The target was 2-iminobutanoate/2-iminopropanoate deaminase from Actinomycetes.

Target sequence: MSTELIRLGNALDHGNLPLSAAVRMGGTVHTAGILPIDPSTGEVVGETIEEQARIALSNLDTILRGAGSSLDRVGIVRVYLADIVADLDGFNSVYAEFFARHHPARYALGVALAFPSLKVELQAVASSDSQQ

Starting minibinder sequence: SDLLYARAFPIDGKPTAILTLKDGQGIMARAKKPDDKSATVSTDDYDVDAEFEKDKDGKVDADVVLRNKKTGKESTAEVKGNDVTVD

The predicted pose of the binder on its target:
Amino acid sequence: MSTELIRLGNALDHGNLPLSAAVRMGGTVHTAGILPIDPSTGEVVGETIEEQARIALSNLDTILRGAGSSLDRVGIVRVYLADIVADLDGFNSVYAEFFARHHPARYALGVALAFPSLKVELQAVASSDSQQ
Amino acid sequence: SDLLYARAFPIDGKPTAILTLKDGQGIMARAKKPDDKSATVSTDDYDVDAEFEKDKDGKVDADVVLRNKKTGKESTAEVKGNDVTVD
Repeated sequence: MSTELIRLGNALDHGNLPLSAAVRMGGTVHTAGILPIDPSTGEVVGETIEEQARIALSNLDTILRGAGSSLDRVGIVRVYLADIVADLDGFNSVYAEFFARHHPARYALGVALAFPSLKVELQAVASSDSQQ
Repeated sequence: SDLLYARAFPIDGKPTAILTLKDGQGIMARAKKPDDKSATVSTDDYDVDAEFEKDKDGKVDADVVLRNKKTGKESTAEVKGNDVTVD
């Protein structure tokens, strides 16, 4: 079994930390934690859960497309919310736009996130070969 | 084209485009004020110009030009809601 590292050359790789934006294992892509950041600067962007969700989901699609995949190939989405009671509904409204036509398995949990400004973090698993 | 995909939507009321490039880069071009109709951003390898229009439902449409500083190649995208055309 081989593991292919997916590194994009921008802030989605998390700079010099010992991790990659995603890995490919046997035709399956597993992403790192996906944050609502500007890919060029690494700055957290968006003041509301809806804005951060749009950015984080767009970054997910960027990572997947960099790995030869896309949102329509996602099998599993893992959602982590800093304040799930306050923010689950706002997150779900944006999520429904991004996954309107393709419905992956999912869970959402309330957890502490690394910085006070973060409202959401995502992780996903997708196929990379279904479009060939 | 150097572009794979693009999205446009407001962030904090400010029109914003997010680009996915074939070399794996993501670029965010964000207007400075909510009423601005354009944004520019420059990275080490690319210049981006985005022109925005808000439709009647408040959704953001965009015309994006990406210029490769090394090759001189221009790549474009037109974003209308969920419909994207990349050239």

All structures and outcomes here were computed, so each verdict came from a prediction and none from a measurement.

The first mutant carried I18F, in the binder's second strand, and was predicted to bind better than the starting design. Ile18 had rested against the target's helical Ser58, whereas Phe18 also reached Pro39 and Asn59. The broad ring probably bridged the helix and the neighbouring loop more fully. Elsewhere, binder Phe9 picked up target Ile55 and binder Gln25 formed hydrogen bonds with target Asn10 and the Leu8 backbone, while binder Ile11 let go of target Val45. This mutant became the incumbent, the best design so far and the base for further replacements.

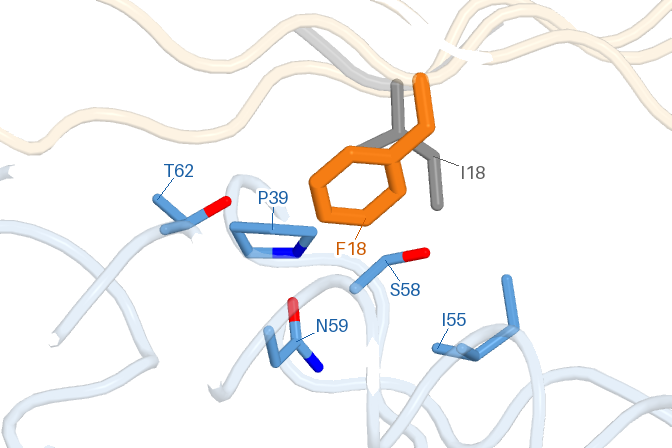
I18F, with the old side chain in gray, the new one in orange, and target Pro39, Ile55, Ser58, Asn59 and Thr62 in blue. In every panel, a dashed line is a polar contact in that particular model; a bond that most other predictions lack is treated as absent in the text.

Pairing L4P, in a binder loop, with G26Y, in the third strand, made the modelled interaction far weaker. Leu4 had lain against target Arg65, and Gly26 had only grazed target Asn10, Pro39, Ser40 and Thr62. The mutant could not be placed reliably on the target. Proline may have distorted the loop, or tyrosine may have lacked room where glycine had fitted, but the two effects could not be separated.

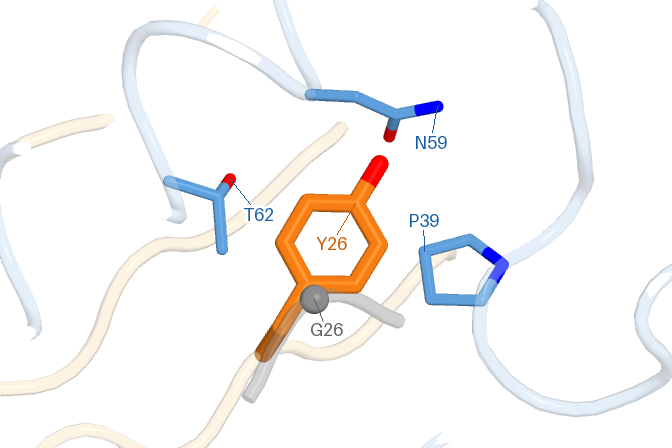
G26Y beside target Pro39, Asn59 and Thr62.

The next mutant combined F18I with Q25D and was predicted to bind much worse. It gave up the ring that spanned target Pro39, Ser58 and Asn59, along with the third-strand glutamine that bonded to target Leu8 and Asn10, and no dependable arrangement emerged. Because the starting design had formed an interface with Ile18, aspartate plausibly added to the damage: its charged side chain cannot donate hydrogen bonds as glutamine's amide can.

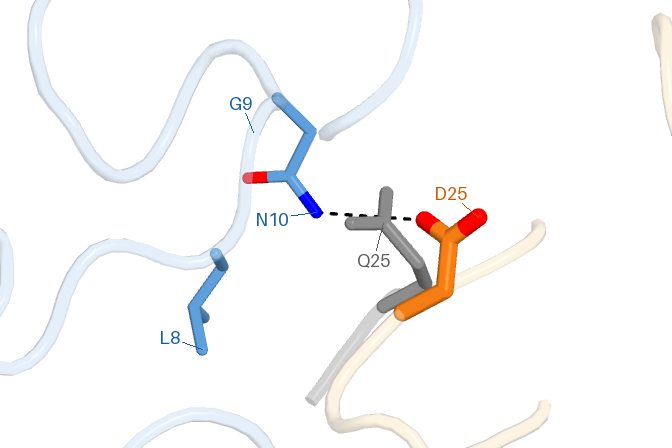
Q25D near target Leu8, Gly9 and Asn10.

On its own, T20P in the second strand was expected to hurt greatly. Thr20 had made a hydrogen bond to target Thr62 and touched both Thr62 and Arg65; proline kept only the packing against Thr62. Binder Arg7 also lost its packing against target Asp61, binder Phe9 left target Ile55, and binder Gln25 lost its bond to target Leu8. With these particular neighbours, proline seemed to unsettle the fit well beyond its own position.

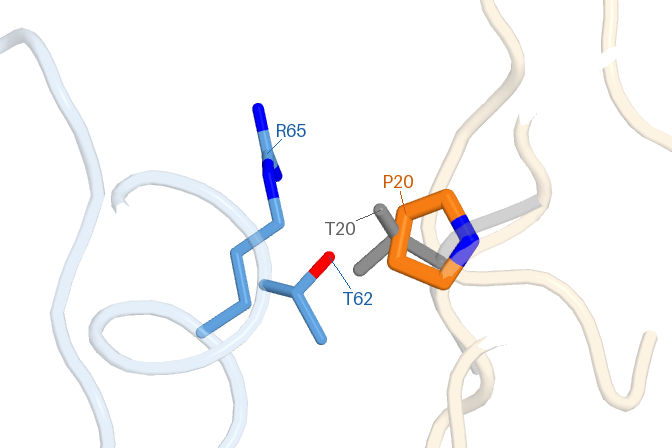
T20P facing target Thr62 and Arg65.

With L4R and F18W together, the modelled interaction became far weaker. No trustworthy complex was available to show what became of the old contacts. Arginine put a positive charge where Leu4 had met the target's positive Arg65, and tryptophan may have overfilled the space Phe18 occupied beside target Pro39. Either could have been responsible.

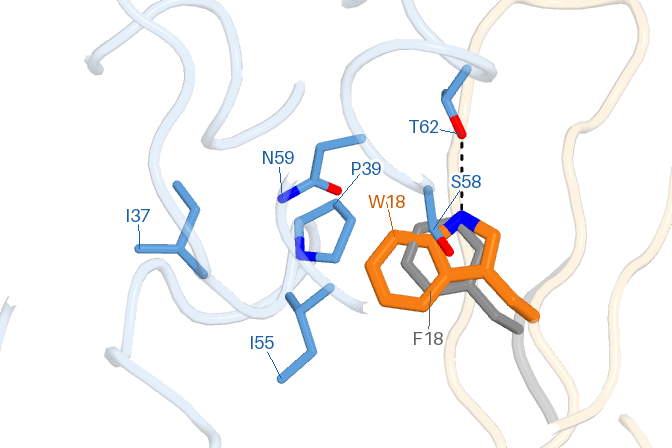
F18W among target Ile37, Pro39, Ile55, Ser58, Asn59 and Thr62.

The single replacement F18T was also predicted to bind far worse, and it left the binder's placement uncertain. Threonine is short and polar, so it presumably could not cover the surface from target Pro39 to Ser58 and Asn59 as phenylalanine had. The incumbent kept its ring.

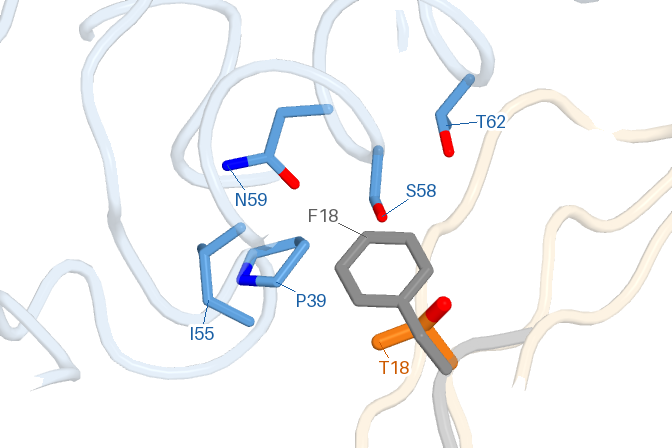
F18T with target Pro39, Ile55, Ser58, Asn59 and Thr62.

D12L, in a binder loop, weakened the modelled interaction. Asp12 had sat close to the target's Glu47 and Glu51, an apparently unfavourable gathering of negative charges. Leucine removed the binder's share of that charge, lay against both glutamates and preserved the backbone hydrogen bond to Glu51, although binder Gln25 lost its packing against target Asn10. These contacts did not readily explain the outcome, and Asp12 stayed.

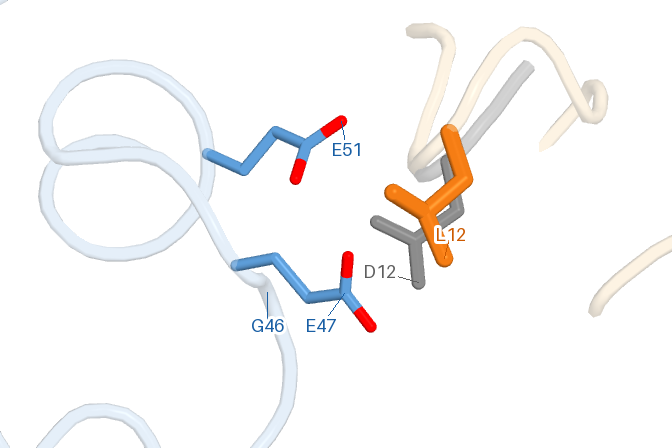
D12L next to target Gly46, Glu47 and Glu51.

A mutant joining R7Y, in the first strand, with T20P was predicted to bind better. Arg7 had formed a salt bridge with target Asp61 and touched Phe98. Tyr7 kept both partners, exchanged the salt bridge for a hydrogen bond, and added target Ser58. Pro20 now nestled against target Asp61, Thr62 and Arg65. Binder Ile11 regained target Val45, and the backbone of binder Gly24 bonded to target Asn10 as binder Gln25 lost its contacts there and at Leu8.

T20P alone had been very costly on the same incumbent, so tyrosine made the difference between those two mutants, perhaps by seating the strands so that proline fitted against the helix. The new incumbent carried R7Y, I18F and T20P.

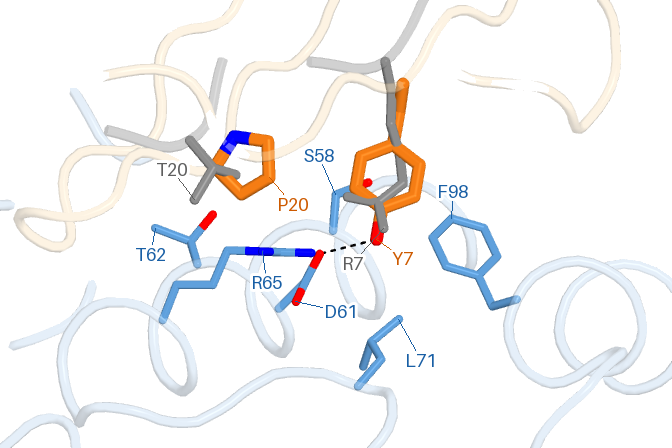
R7Y and T20P with target Ser58, Asp61, Thr62, Arg65, Leu71 and Phe98.

F18W, now made alone, was expected to hurt severely. Where Phe18 had fitted against target Pro39, Ser58 and Asn59, the tryptophan mutant found no convincing position. Being aromatic was evidently not enough, and the larger double ring probably exceeded the available space.

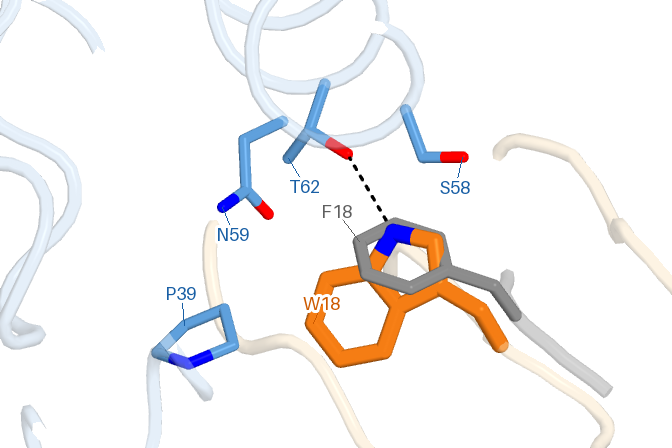
F18W beside target Pro39, Ser58, Asn59 and Thr62.

The modelled interaction got much weaker with P20R. The compact proline had sat close against target Asp61, Thr62 and Arg65, and with arginine the complex could no longer be predicted with confidence. Although arginine might in principle pair with Asp61, its length and its like charge near Arg65 may have outweighed that possibility.

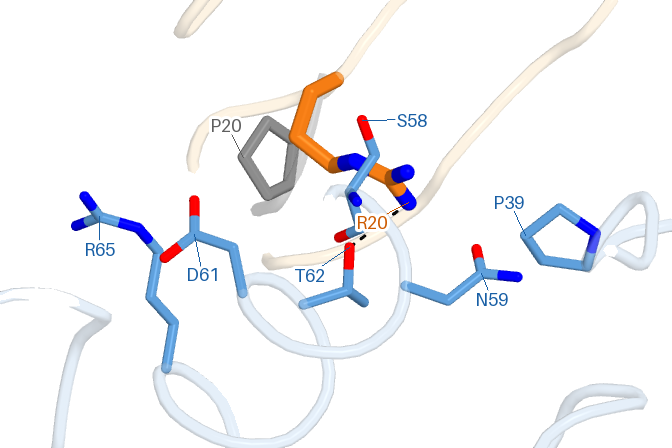
P20R among target Pro39, Ser58, Asn59, Asp61, Thr62 and Arg65.

Combining F9Y, in the first strand, with F18V gave a mutant predicted to bind far worse. Phe9 had leaned on target Arg54 and Ile55. Tyr9 stayed against Arg54 and made hydrogen bonds to its backbone and to target Ser58, but lost Ile55. Val18 touched only Ser58, giving up target Pro39 and Asn59. Binder Pro20 also slipped off target Asp61, while binder Asp12 gained contact with target Glu47. The new hydrogen bonds apparently did not repay the lost packing, though neither replacement could be blamed alone.

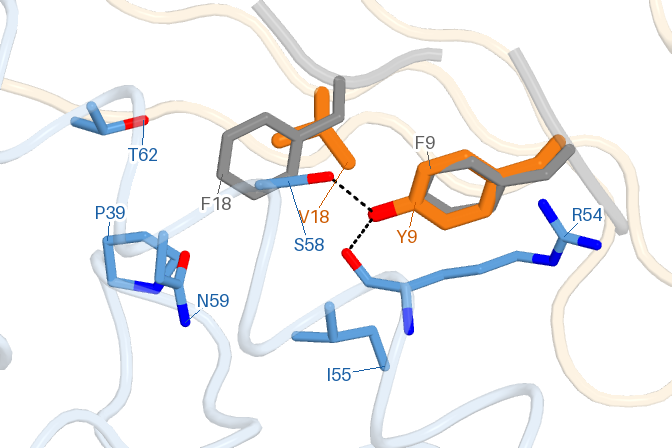
F9Y and F18V with target Pro39, Arg54, Ile55, Ser58, Asn59 and Thr62.

Y7V and I11N, both in the first strand, were together expected to hurt badly. Tyr7 had engaged target Ser58, Asp61 and Phe98, while Ile11 had covered target Val45, Glu51 and Ile55. The mutant had no reliable orientation on the target. Shortening one side chain and making the other polar probably stripped packing from two places along the strand, in unknown proportions.

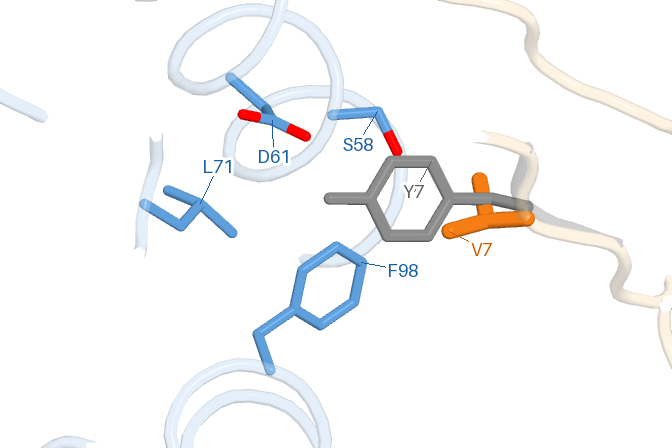
Y7V, with the mutant laid onto the incumbent's pose, near target Ser58, Asp61, Leu71 and Phe98.

Next came Y5F with P20M, which made the modelled interaction far weaker. In the binder loop, Tyr5 had only brushed target Asp61 and Arg65, and Phe5 settled against Arg65. Met20 retained target Asp61 and Thr62 but traded Arg65 for Ser58, and binder Ile11 lost target Val45. The contacts offered no clear reason for so large a drop; losing proline's rigidity was one possibility, which this pair could not establish.

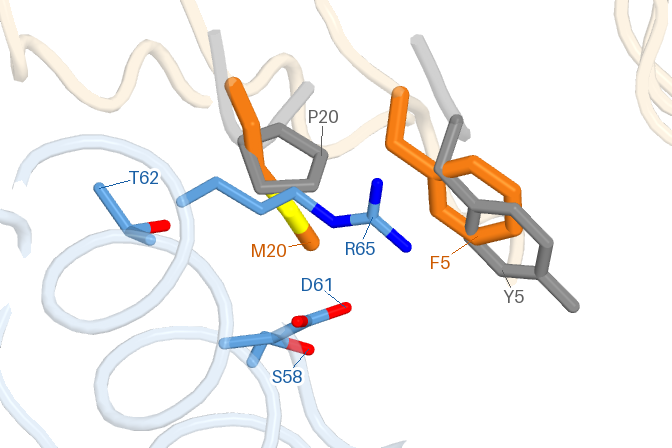
P20M and Y5F alongside target Ser58, Asp61, Thr62 and Arg65.

L4E, in the same binder loop, was expected to help. Leu4 had simply rested against target Arg65, whereas Glu4 formed a salt bridge with it. Matching the arginine's positive charge was the likely benefit, and it came despite binder Ile11 losing touch with target Val45. L4E joined R7Y, I18F and T20P in the incumbent.

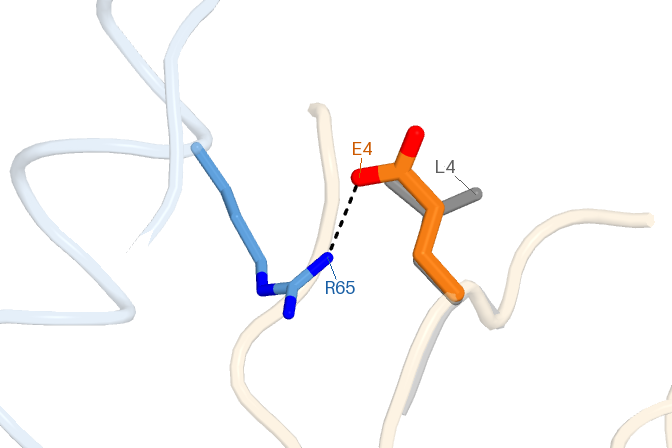
L4E opposite target Arg65.

The Y7I mutant was predicted to bind much worse. Isoleucine held on to target Phe98 but lost Ser58 and Asp61, including the hydrogen bond. Other contacts shifted too: binder Ile11 traded target Glu51 for Val45, binder Met28 gained target Ile55, and binder Phe18 lost target Asn59. Position 7 seemed to need reach and a polar tip as well as a hydrophobic surface.

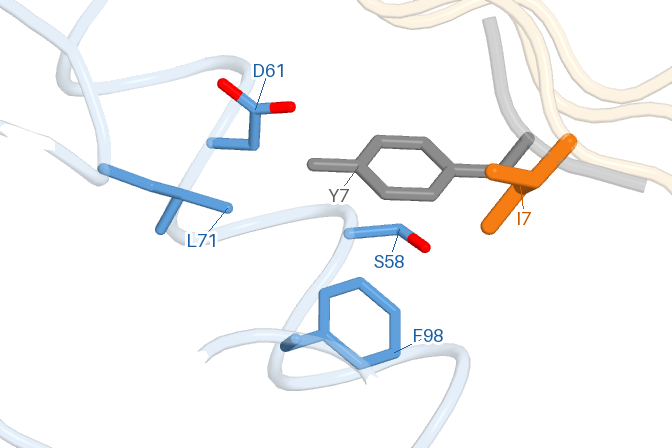
Y7I near target Ser58, Asp61, Leu71 and Phe98.

When E4S accompanied I11A, the modelled interaction weakened sharply. Ser4 still touched target Arg65 but could not form the salt bridge, and Ala11 scarcely reached target Glu51 and Ile55, which isoleucine had covered. Binder Asp12 gained hydrogen bonds to the backbone of target Gly46 and Glu47, while binder Gly24 lost its bond to target Asn10. Both replacements removed plausibly useful interactions, so their shares remained unresolved.

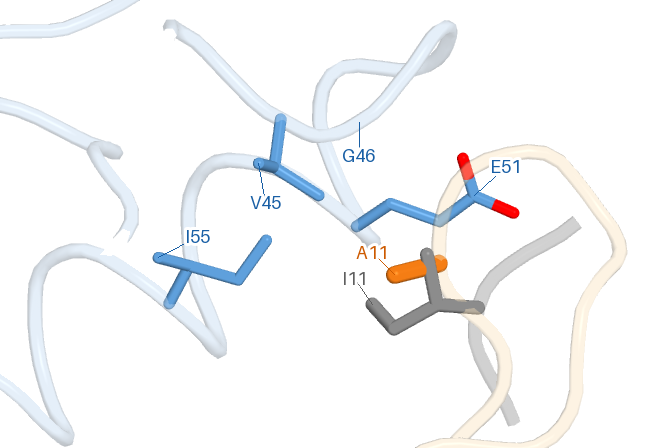
I11A with target Val45, Gly46, Glu51 and Ile55.

Y7R restored the starting residue at that position and was predicted to bind worse. Arginine recovered its salt bridge with target Asp61 and kept Phe98, but lacked the contact with Ser58; binder Met28 gained target Ile55. The penalty was milder than with isoleucine, consistent with arginine still reaching Asp61. Tyrosine's extra coverage of the helix appeared to be worth more than the charge pair, at least alongside binder Pro20.

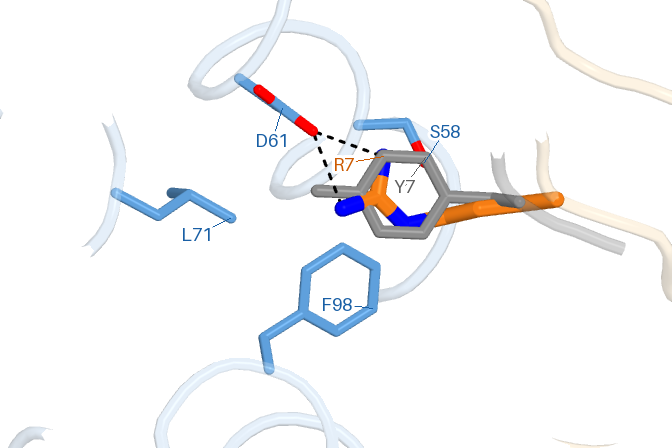
Y7R facing target Ser58, Asp61, Leu71 and Phe98.

Another reversion, F18I, was expected to hurt. Isoleucine again touched only target Ser58, leaving Pro39 and Asn59 uncovered. This mirrored the first mutant and suggested that phenylalanine's wider reach still mattered after the changes around it.

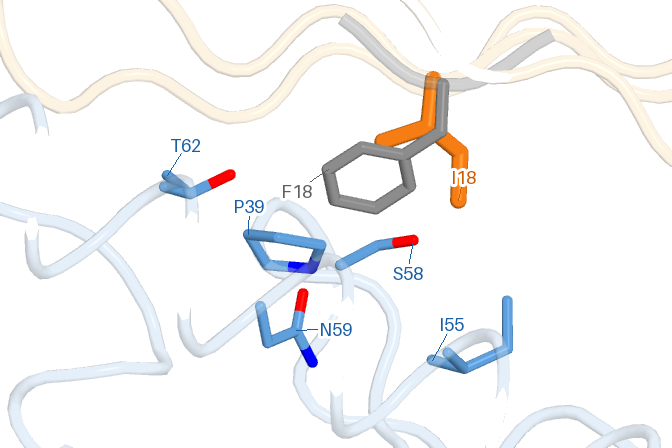
F18I beside target Pro39, Ile55, Ser58, Asn59 and Thr62.

The best design overall was therefore the incumbent carrying L4E, R7Y, I18F and T20P. It was predicted to bind far better than the starting design, and its interface was modelled with confidence.

Final sequence: SDLEYAYAFPIDGKPTAFLPLKDGQGIMARAKKPDDKSATVSTDDYDVDAEFEKDKDGKVDADVVLRNKKTGKESTAEVKGNDVTVD

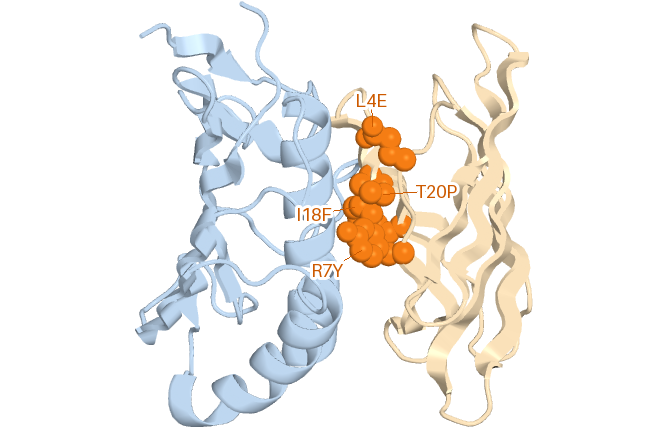
The whole final complex, with the target in pale blue, the binder in pale orange, and the side chains that differ from the start as orange spheres.

For this target, the predictions favoured a binder whose strands laid closely fitted side chains along the target helix from Glu51 to Arg65. Binder position 18 did best with phenylalanine, spanning target Pro39, Ser58 and Asn59. Position 7 did best with tyrosine, which combined packing against target Ser58 and Phe98 with a hydrogen bond to Asp61. Proline suited position 20 in the company of Tyr7, and glutamate at position 4 complemented target Arg65. Binder Phe9 and Ile11 supplied hydrophobic contact around target Ile55, though they were replaced only in pairs with other positions, so the case for keeping them was less direct. The backbones of binder Asp12 and Gly24 bonded to target Glu51 and Asn10 respectively, and binder Met28, never varied, lay against target Asp38 and Val45.

The predictions disfavoured isoleucine, threonine or tryptophan at binder position 18, isoleucine or a return to arginine at 7, arginine at 20, proline at 20 without Tyr7, and leucine at 12. They gave little support to exchanging snug packing for extra hydrogen bonds, and favoured side chains sized to cover the target's surface, with polar groups placed where a partner was already within reach.